# A helical minibinder against an archaeal DUF116 protein

The binder covered a mostly helical surface near the N-terminus of a DUF116 domain-containing protein from a Euryarchaeota archaeon. This surface was largely hydrophobic, with several lysines and arginines along it. The 63-residue minibinder lay against it through its first and third helices.

Target sequence: MEDLIEKVMKFGVDFGTRAAVKSVLSKLNADVDRADEVYVKIKNRLNMRAFTRVPYKDRVIFLPHCMRSSEKCQAEFGSDGYDCVHCGCCNISEIVIEAKRLGYRVHVVPGGSMVFKIWNRNPPKAALGVACYFELSEALEKIGHMGVPAVGVPLDRDGCKDTLVNVNEVLRVMRK

Starting binder sequence: NPSSKFDRLLNVFESMFDYLDENDDDFTFDEVEDRFKEEARENGFDDEDEFEALFALFLVLLN

Co-folded model of the target and the binder:
């Protein structure tokens, strides 16, 4: 039974830490559907101190395109994502304004592939992401392997458009 | 009480992180394991197989 810890650690190396979390939650007869939530909550706890120590000007925030107003948003899409025009039609405007005031780099992106394209052009020293738990857990795992502190704030609901987030929680984490 | 196991699991981890934060460094593996066992028992993870699974999860997440 000493081997269980070794097996789980090896499984995490072979298939990823997130897959190991699901496997162990299943063994515990716990809600496997919440595996990404466990991962994100714990990684946030582990990364928050290091994240806080990075000056705002060296941080990036990634916001999901699905928070955009699907009917009203006039943002143009480019190599750096959607360029918010601060129209106030969705929560992105408030978050972008405050992030820029503090000194963050800000990107509104359609998904993880653009996150890493932007990242590779100009790697930040810390990152804040807003996304669903699945996307956050995937991104946190990848960014963690790069040695950069990252934290995430989950969306209030899953969806392809017009999703919501606890704006006050984003602002709270952003201001740390 | 249907989500209680999940909440108890998170409480074990949060208590462990509080413990590790208070003392900052210099824990041996055995000290971490012993404290984790205390926290697990206090949260209703009394079975040895459950404990080992929960501790393995904790260690994986630390990496």
């Amino acid at each position: 039974m000493e081997d269980l810890i070794e097996k789980v650690m090896k499984f995490g190396v072979d298939f990823g830490t997130r897959a190991a979390v699901k496997s162990v939650l299943s063994k515990l007869n716990a809600d496997v559907d919440r595996a990404d939530e466990v991962y994100v909550k714990i990684k946030n706890r582990l990364n928050m101190r290091a994240f806080t120590r990075v000056p705002y000007k060296d941080r990036v925030i990634f916001l999901p395109h699905c928070m955009r107003s699907s009917e009203k948003c006039q943002a143009e899409f480019g190599s750096d994502g959607y360029d918010c025009v601060h129209c106030g039609c969705c929560n992105i405007s408030e978050i972008v304004i405050e992030a820029k005031r503090l000194g963050y780099r800000v990107h509104v992106v359609p998904g993880g592939s653009m996150v890493f394209k932007i990242w590779n052009r100009n790697p930040p020293k810390a990152a804040l992401g807003v996304a669903c738990y699945f996307e956050l857990s995937e991104a946190l795992e990848k960014i963690g392997h790069m040695g950069v502190p990252a934290v995430g704030v989950p969306l209030d609901r899953d969806g392809c458009k017009d999703t919501l987030v606890n704006v006050n929680e984003v602002l709270r984490v952003m201001r740390k | 009480n249907p989500s209680s196991k999940f909440d108890r699991l998170l409480n074990v981890f949060e208590s462990m992180f509080d413990y590790l934060d208070e003392n900052d460094d210099d824990f041996t593996f055995d000290e971490v394991e012993d404290r984790f066992k205390e926290e697990a028992r206090e949260n209703g993870f009394d079975d040895e197989d459950e404990f080992e699974a929960l501790f393995a999860l904790f260690l994986v997440l630390l990496n």

All structures and binding effects here came from computation, not measurement. In each round, a script made one or more changes to the incumbent, the best design so far, and the result was compared with that incumbent.

## The arginine patch and the hydrophobic core

Round 1 made the change D21G in the binder's first helix, where the aspartate had formed salt bridges with target R45 and R49. With D21G in place, the target was predicted to be engaged worse than by the starting design, which remained the incumbent. No reliable pose emerged. Glycine removes the charge and also tends to destabilize helices, and either could have been responsible.

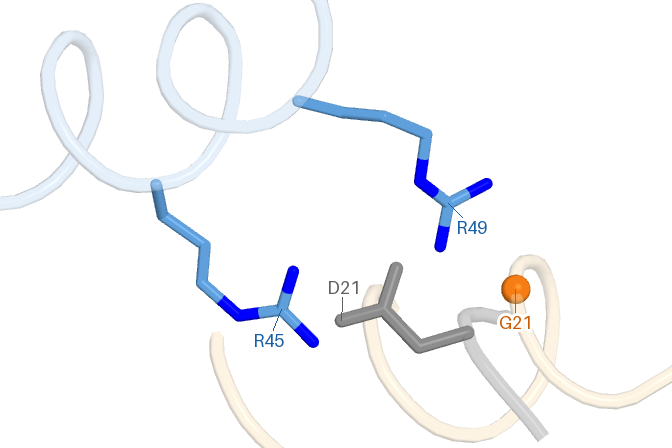
Binder D21G beside target R45 and R49, with the old side chain gray, the new one orange and the target's residues blue. Each close-up shows one of several predicted models, with close polar atoms joined by dashes; some don't hold up in repeat predictions, and the text doesn't count them.

Round 2 tried L10A and L61M. Binder L10 had rested on target V38 and I42, while L61, in the third helix, had touched target Y39 and I42 and made a backbone hydrogen bond to K43. Modelled binding dropped sharply, and the pair was discarded. Again the binder could not be placed with confidence. A smaller side chain at 10 and a more flexible one at 61 may have loosened the packing around target I42, though their effects could not be separated.

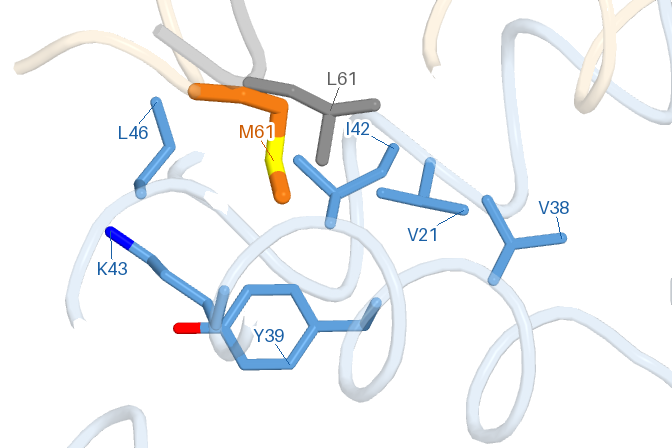
Binder L61M with target V21, V38, Y39, I42, K43 and L46.

Round 3 combined E50D, L54M and L61F. Binder E50 had leaned on target L28, L54 had only grazed it, and L61 had sat against target Y39, I42 and K43. For predicted binding, the set was beneficial, and it became the incumbent. Binder D50 kept the L28 contact and added a salt bridge with target K27, and M54 settled against L28. Binder F61 reached target T17, V21, Y39, I42, K43 and L46. The larger ring plausibly filled this mostly nonpolar pocket better than leucine, but the gain belonged to all three changes together.

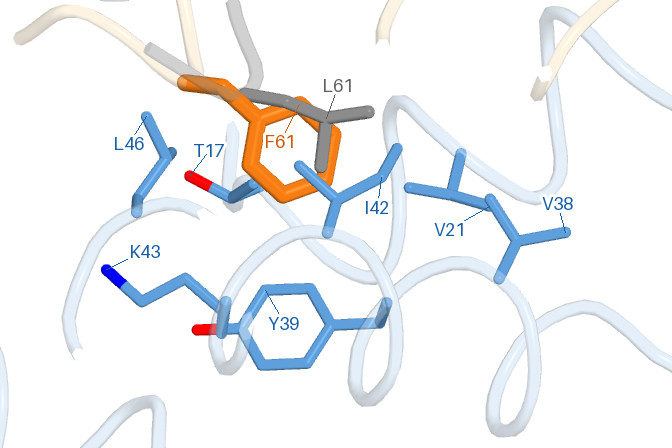
Binder L61F among target T17, V21, V38, Y39, I42, K43 and L46.

## The third helix and its neighbors

Round 4 introduced D50N and L59F. Binder D50 had paired with target K27 and touched L28, and binder L59 had lain against target V8. With both in place, the target was engaged worse than by the incumbent in the model, so neither was kept. The neutral N50 retained L28 but lost the salt bridge, while F59 met target M9 instead of V8. The lost charge or a poorly fitting ring could have explained the decline.

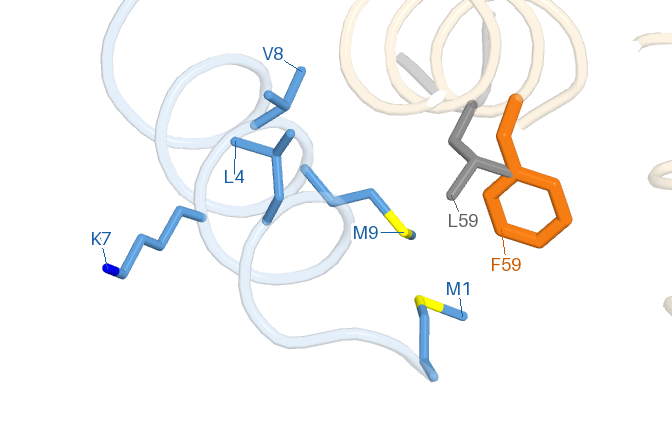
Binder L59F near target M1, L4, K7, V8 and M9.

Round 5 tried D25Y and V60L. Binder D25, in a loop, had made no lasting contact, and V60 had touched target T17. Computed binding rose, and both changes were carried forward. Binder Y25 only brushed target L46, but L60 lay against target M9 and G12. Glycine leaves a hollow on a helix surface that a longer side chain can occupy, making leucine the likelier contributor, although it was not tested alone.

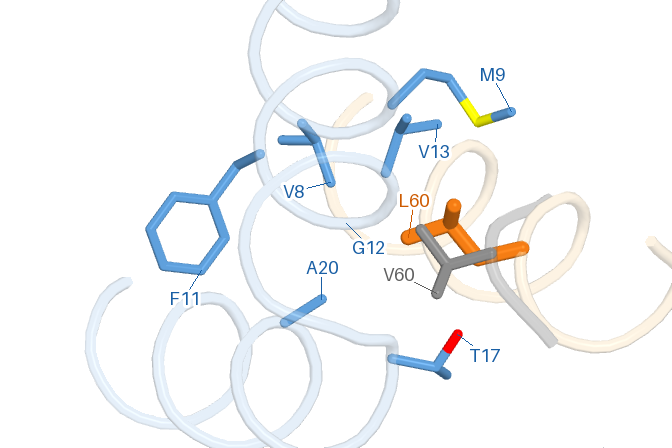
Binder V60L with target V8, M9, F11, G12, V13, T17 and A20.

Round 6 brought S3K, E14A and D50S. Binder S3 had skimmed target D31 and R34, E14 had lain along target R45 in a salt bridge, and D50 had engaged target K27 and L28. For predicted binding, the set was inconsequential, and the incumbent stayed. Binder K3 found no steady partner, while A14 and S50 only grazed target R45 and L28, respectively. The salt bridges from 14 and 50 thus appeared dispensable, which shifted suspicion for round 4 toward L59F.

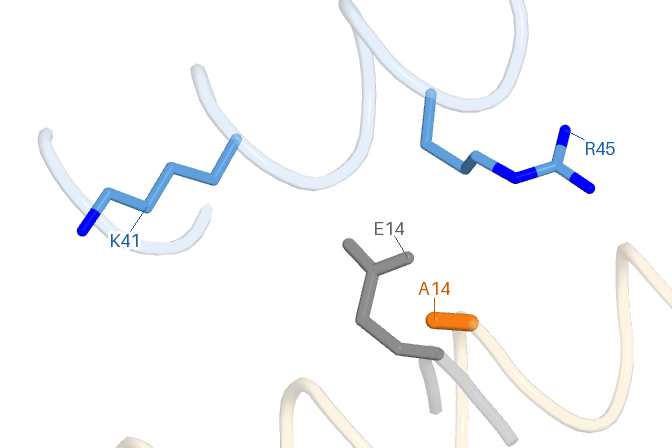
Binder E14A beside target K41 and R45.

Round 7 changed a binder loop residue with D46Y, replacing an aspartate that had no persistent contact with the target. With D46Y in place, the target was predicted to be engaged about as well as by the incumbent, which was retained. The tyrosine found no partner either, probably because this position lay outside the interface.

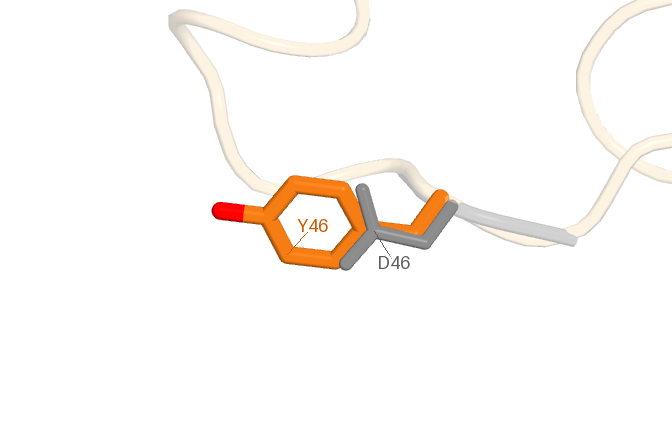
Binder D46Y, with no target residue near enough to be drawn.

## The first helix and the opposing face

Round 8 tried F6V alone. Binder F6 had pressed against target R34, E37 and V38. Binding rose, according to the model, and this design became the incumbent. The valine sat against target D31 and R34. Nearby, binder S3 gained a backbone hydrogen bond to R34, and binder D7 formed a salt bridge with it. The bulky ring had probably kept this end of the helix from settling against a charged loop on the target.

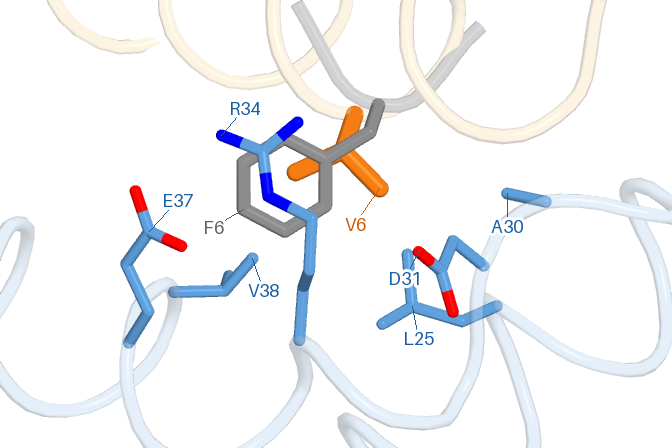
Binder V6, from the change F6V, with target L25, A30, D31, R34, E37 and V38.

Round 9 combined F17D, E52Y and F61Y. Binder F17 had covered target I42, R45 and L46, E52 had touched target M1, L4 and I5, and F61 had filled its pocket between target T17 and L46. For modelled binding, the set was very harmful, and it was dropped. The pose shifted: binder D17 paired with target R45, Y52 met target F11, and Y61 moved to target K41, I42 and R45. Binder L10 lost target V38 and I42, and binder F13 also lost I42. Putting a charge and a hydroxyl into nonpolar sites likely disrupted the core, though no single change could be blamed.

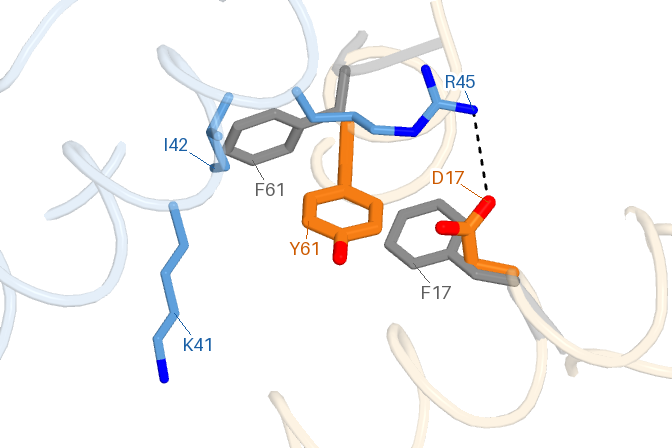
Binder F61Y and F17D with target K41, I42 and R45, the old binder laid onto the new pose.

Round 10 made E14M and A56P. Binder E14 had its salt bridge with target R45, and A56 had nestled against target I5 and V8. With these in place, the target was engaged about as well as by the incumbent, by prediction, and they were not adopted. Binder M14 spread across target K41, I42 and R45, perhaps trading charge pairing for nonpolar contact. Binder P56 kept only V8. Proline usually strains a helix, and the contacts did not explain why it was tolerated.

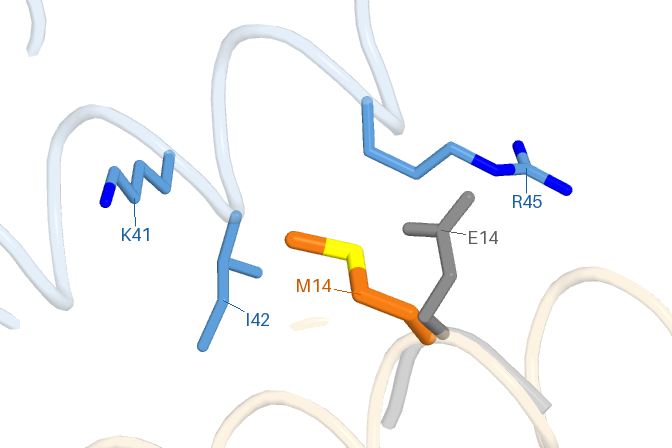
Binder E14M with target K41, I42 and R45.

Round 11 tried P2N, E14D and A56K. Binder P2 had rested on target A30 and D31, with a backbone hydrogen bond to D31. Binder E14 had paired with target R45, and A56 had touched target I5 and V8. Computed binding held steady, leaving the incumbent in place. Binder D14 preserved the salt bridge, but N2 and K56 had no stable contacts, and binder D21 lost its link to target R49. A new hydrogen bond from binder S4 to target R34 may have offset some of the loss.

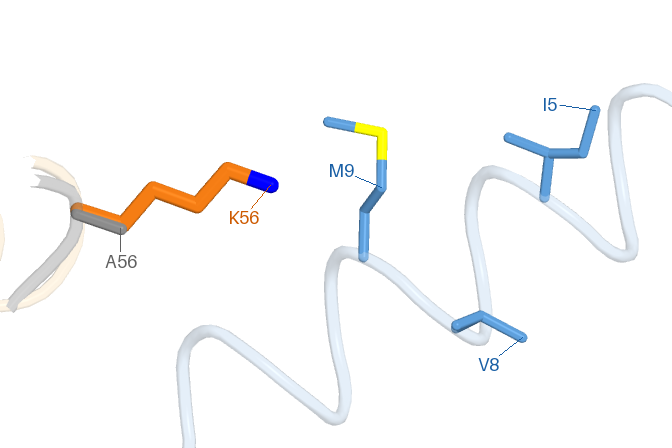
Binder A56K near target I5, V8 and M9.

Round 12 made E14I by itself, replacing the glutamate that had lain along target R45 and paired with its charge. For predicted binding, the change made little difference, and it was not kept. The isoleucine still touched R45, without a salt bridge. This matched the alanine, methionine and aspartate variants. Binder D18 and D21 also paired with R45, which probably made the charge at 14 redundant.

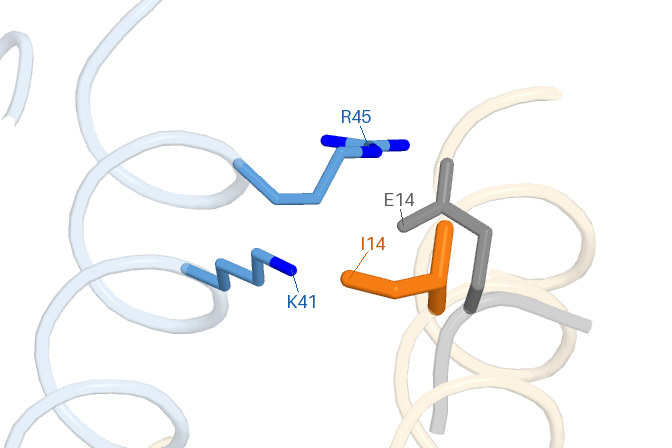
Binder E14I beside target K41 and R45.

Round 13 introduced F13W, F55L and L60I. Binder F13 had rested on target I42, F55 had grazed target I5, and L60 had lain over target M9 and G12. With the three in place, modelled engagement of the target was worse than for the incumbent, which stayed. Binder W13 and L55 kept the same partners, while I60 touched target V8, M9 and T17 but no longer G12. Like the original valine, isoleucine branches close to the backbone and may have suited that hollow less well than leucine. The larger tryptophan could also have contributed.

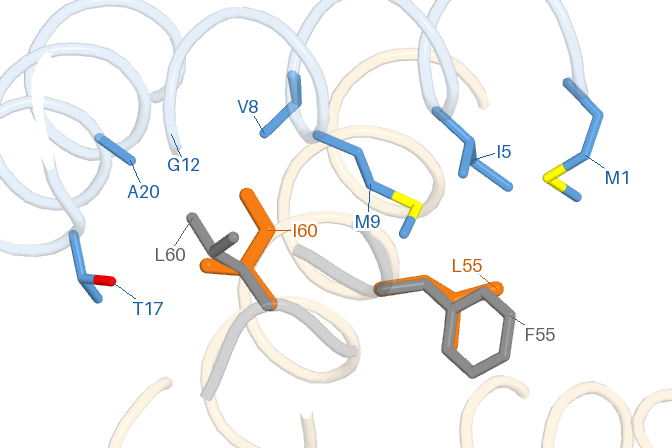
Binder L60I and F55L with target M1, I5, V8, M9, G12, T17 and A20.

## The rim of the interface

Round 14 tried S3L and F29Y. Binder S3 had hydrogen-bonded to target R34, and F29, in the second helix, had no regular contact. Predicted binding stayed about level, and the incumbent was unchanged. Binder L3 lost touch with the target, and Y29 merely brushed target I5. Binder S4 picked up a hydrogen bond to R34, suggesting that neighboring serines could stand in for each other.

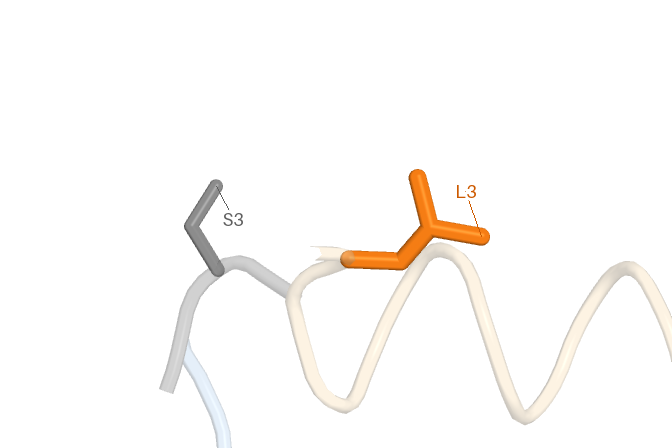
Binder S3L, with the old binder laid onto the new pose and no target residue near enough to be drawn.

Round 15 paired Y25E with D49F. Binder Y25 had lightly touched target L46, and D49 had rested on target L4. For computed binding, the pair was inconsequential, and it was set aside. Binder E25 made no steady contact, F49 stayed on L4, and binder D50 lost its salt bridge with target K27. That the tyrosine could be removed supported V60L as the main source of the gain in round 5.

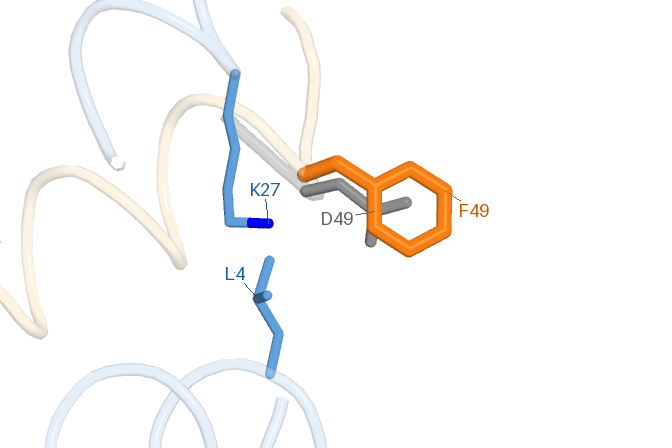
Binder D49F with target L4 and K27.

Round 16 made D7E, lengthening the binder side chain that had formed a salt bridge with target R34. With D7E in place, the target was expected to be engaged about as well as by the incumbent, which was kept. The glutamate preserved the bridge but came close to the like charge of target E37, so its extra reach seemed to offer no net advantage.

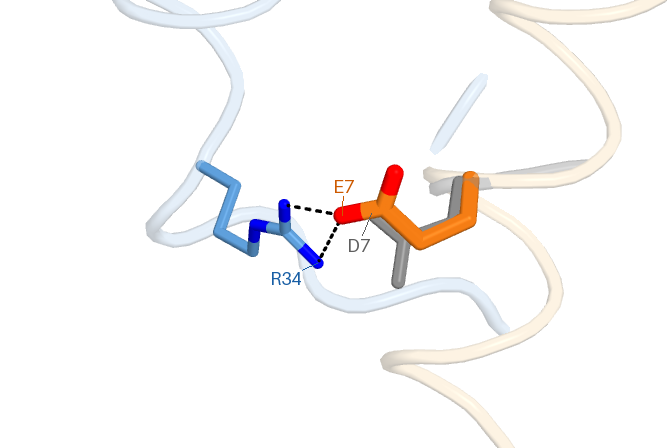
Binder D7E beside target R34.

Round 17 tried D49I and A56T. Binder D49 had touched target L4, and A56 had touched target I5 and V8. Binding held steady in the model, and neither change was adopted. Binder I49 grazed target K27, and T56 met target L4 and V8. The salt bridges from binder D21 to target R49 and from binder D50 to target K27 disappeared, again suggesting that these links contributed little.

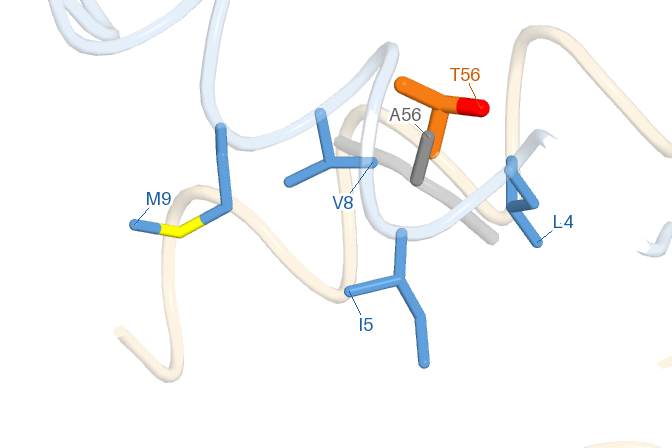
Binder A56T with target L4, I5, V8 and M9.

## The interface as a whole

The best design was the one from round 8, carrying F6V, D25Y, E50D, L54M, V60L and L61F. It was predicted to bind far better than the starting design, with a confidently modelled interface.

Final binder sequence: NPSSKVDRLLNVFESMFDYLDENDYDFTFDEVEDRFKEEARENGFDDEDDFEAMFALFLLFLN

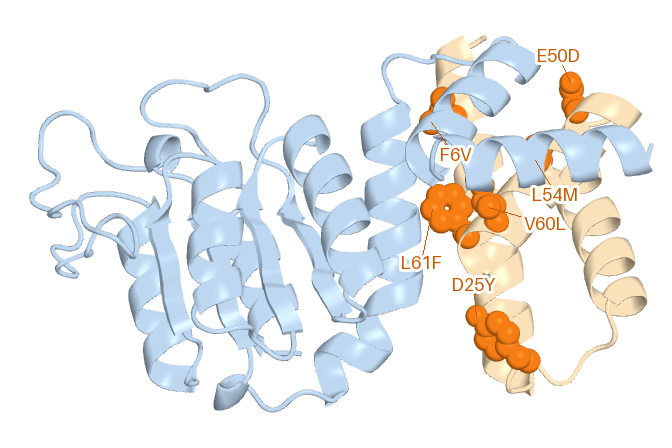
The final complex, with the target pale blue, the binder pale orange and the side chains that differ from the start as orange spheres.

The predictions favored a hydrophobic core around target I42, formed by binder L10, F13, F17 and F61, with the last ring reaching toward target T17 and V21. Along the third helix, they favored leucine at 60, over target M9 and G12. The best design also placed binder M54 on target L28, L57 on target A20, V21 and V24, and L59 on target M9. Much of this evidence came from grouped changes.

Two single changes gave clearer guidance. The predictions favored valine over phenylalanine at binder position 6, where it apparently let S3 and D7 engage target R34, and aspartate over glycine at 21, facing target R45. Binder positions 3, 14, 46, 49 and 56 tolerated substitution, and the salt bridges to target K27 and R49 appeared optional.

The predictions argued against glycine at binder position 21 and, less certainly, against shrinking L10, adding polar groups at 17 or 61, enlarging 13 or 59, and placing a beta-branched residue at 60.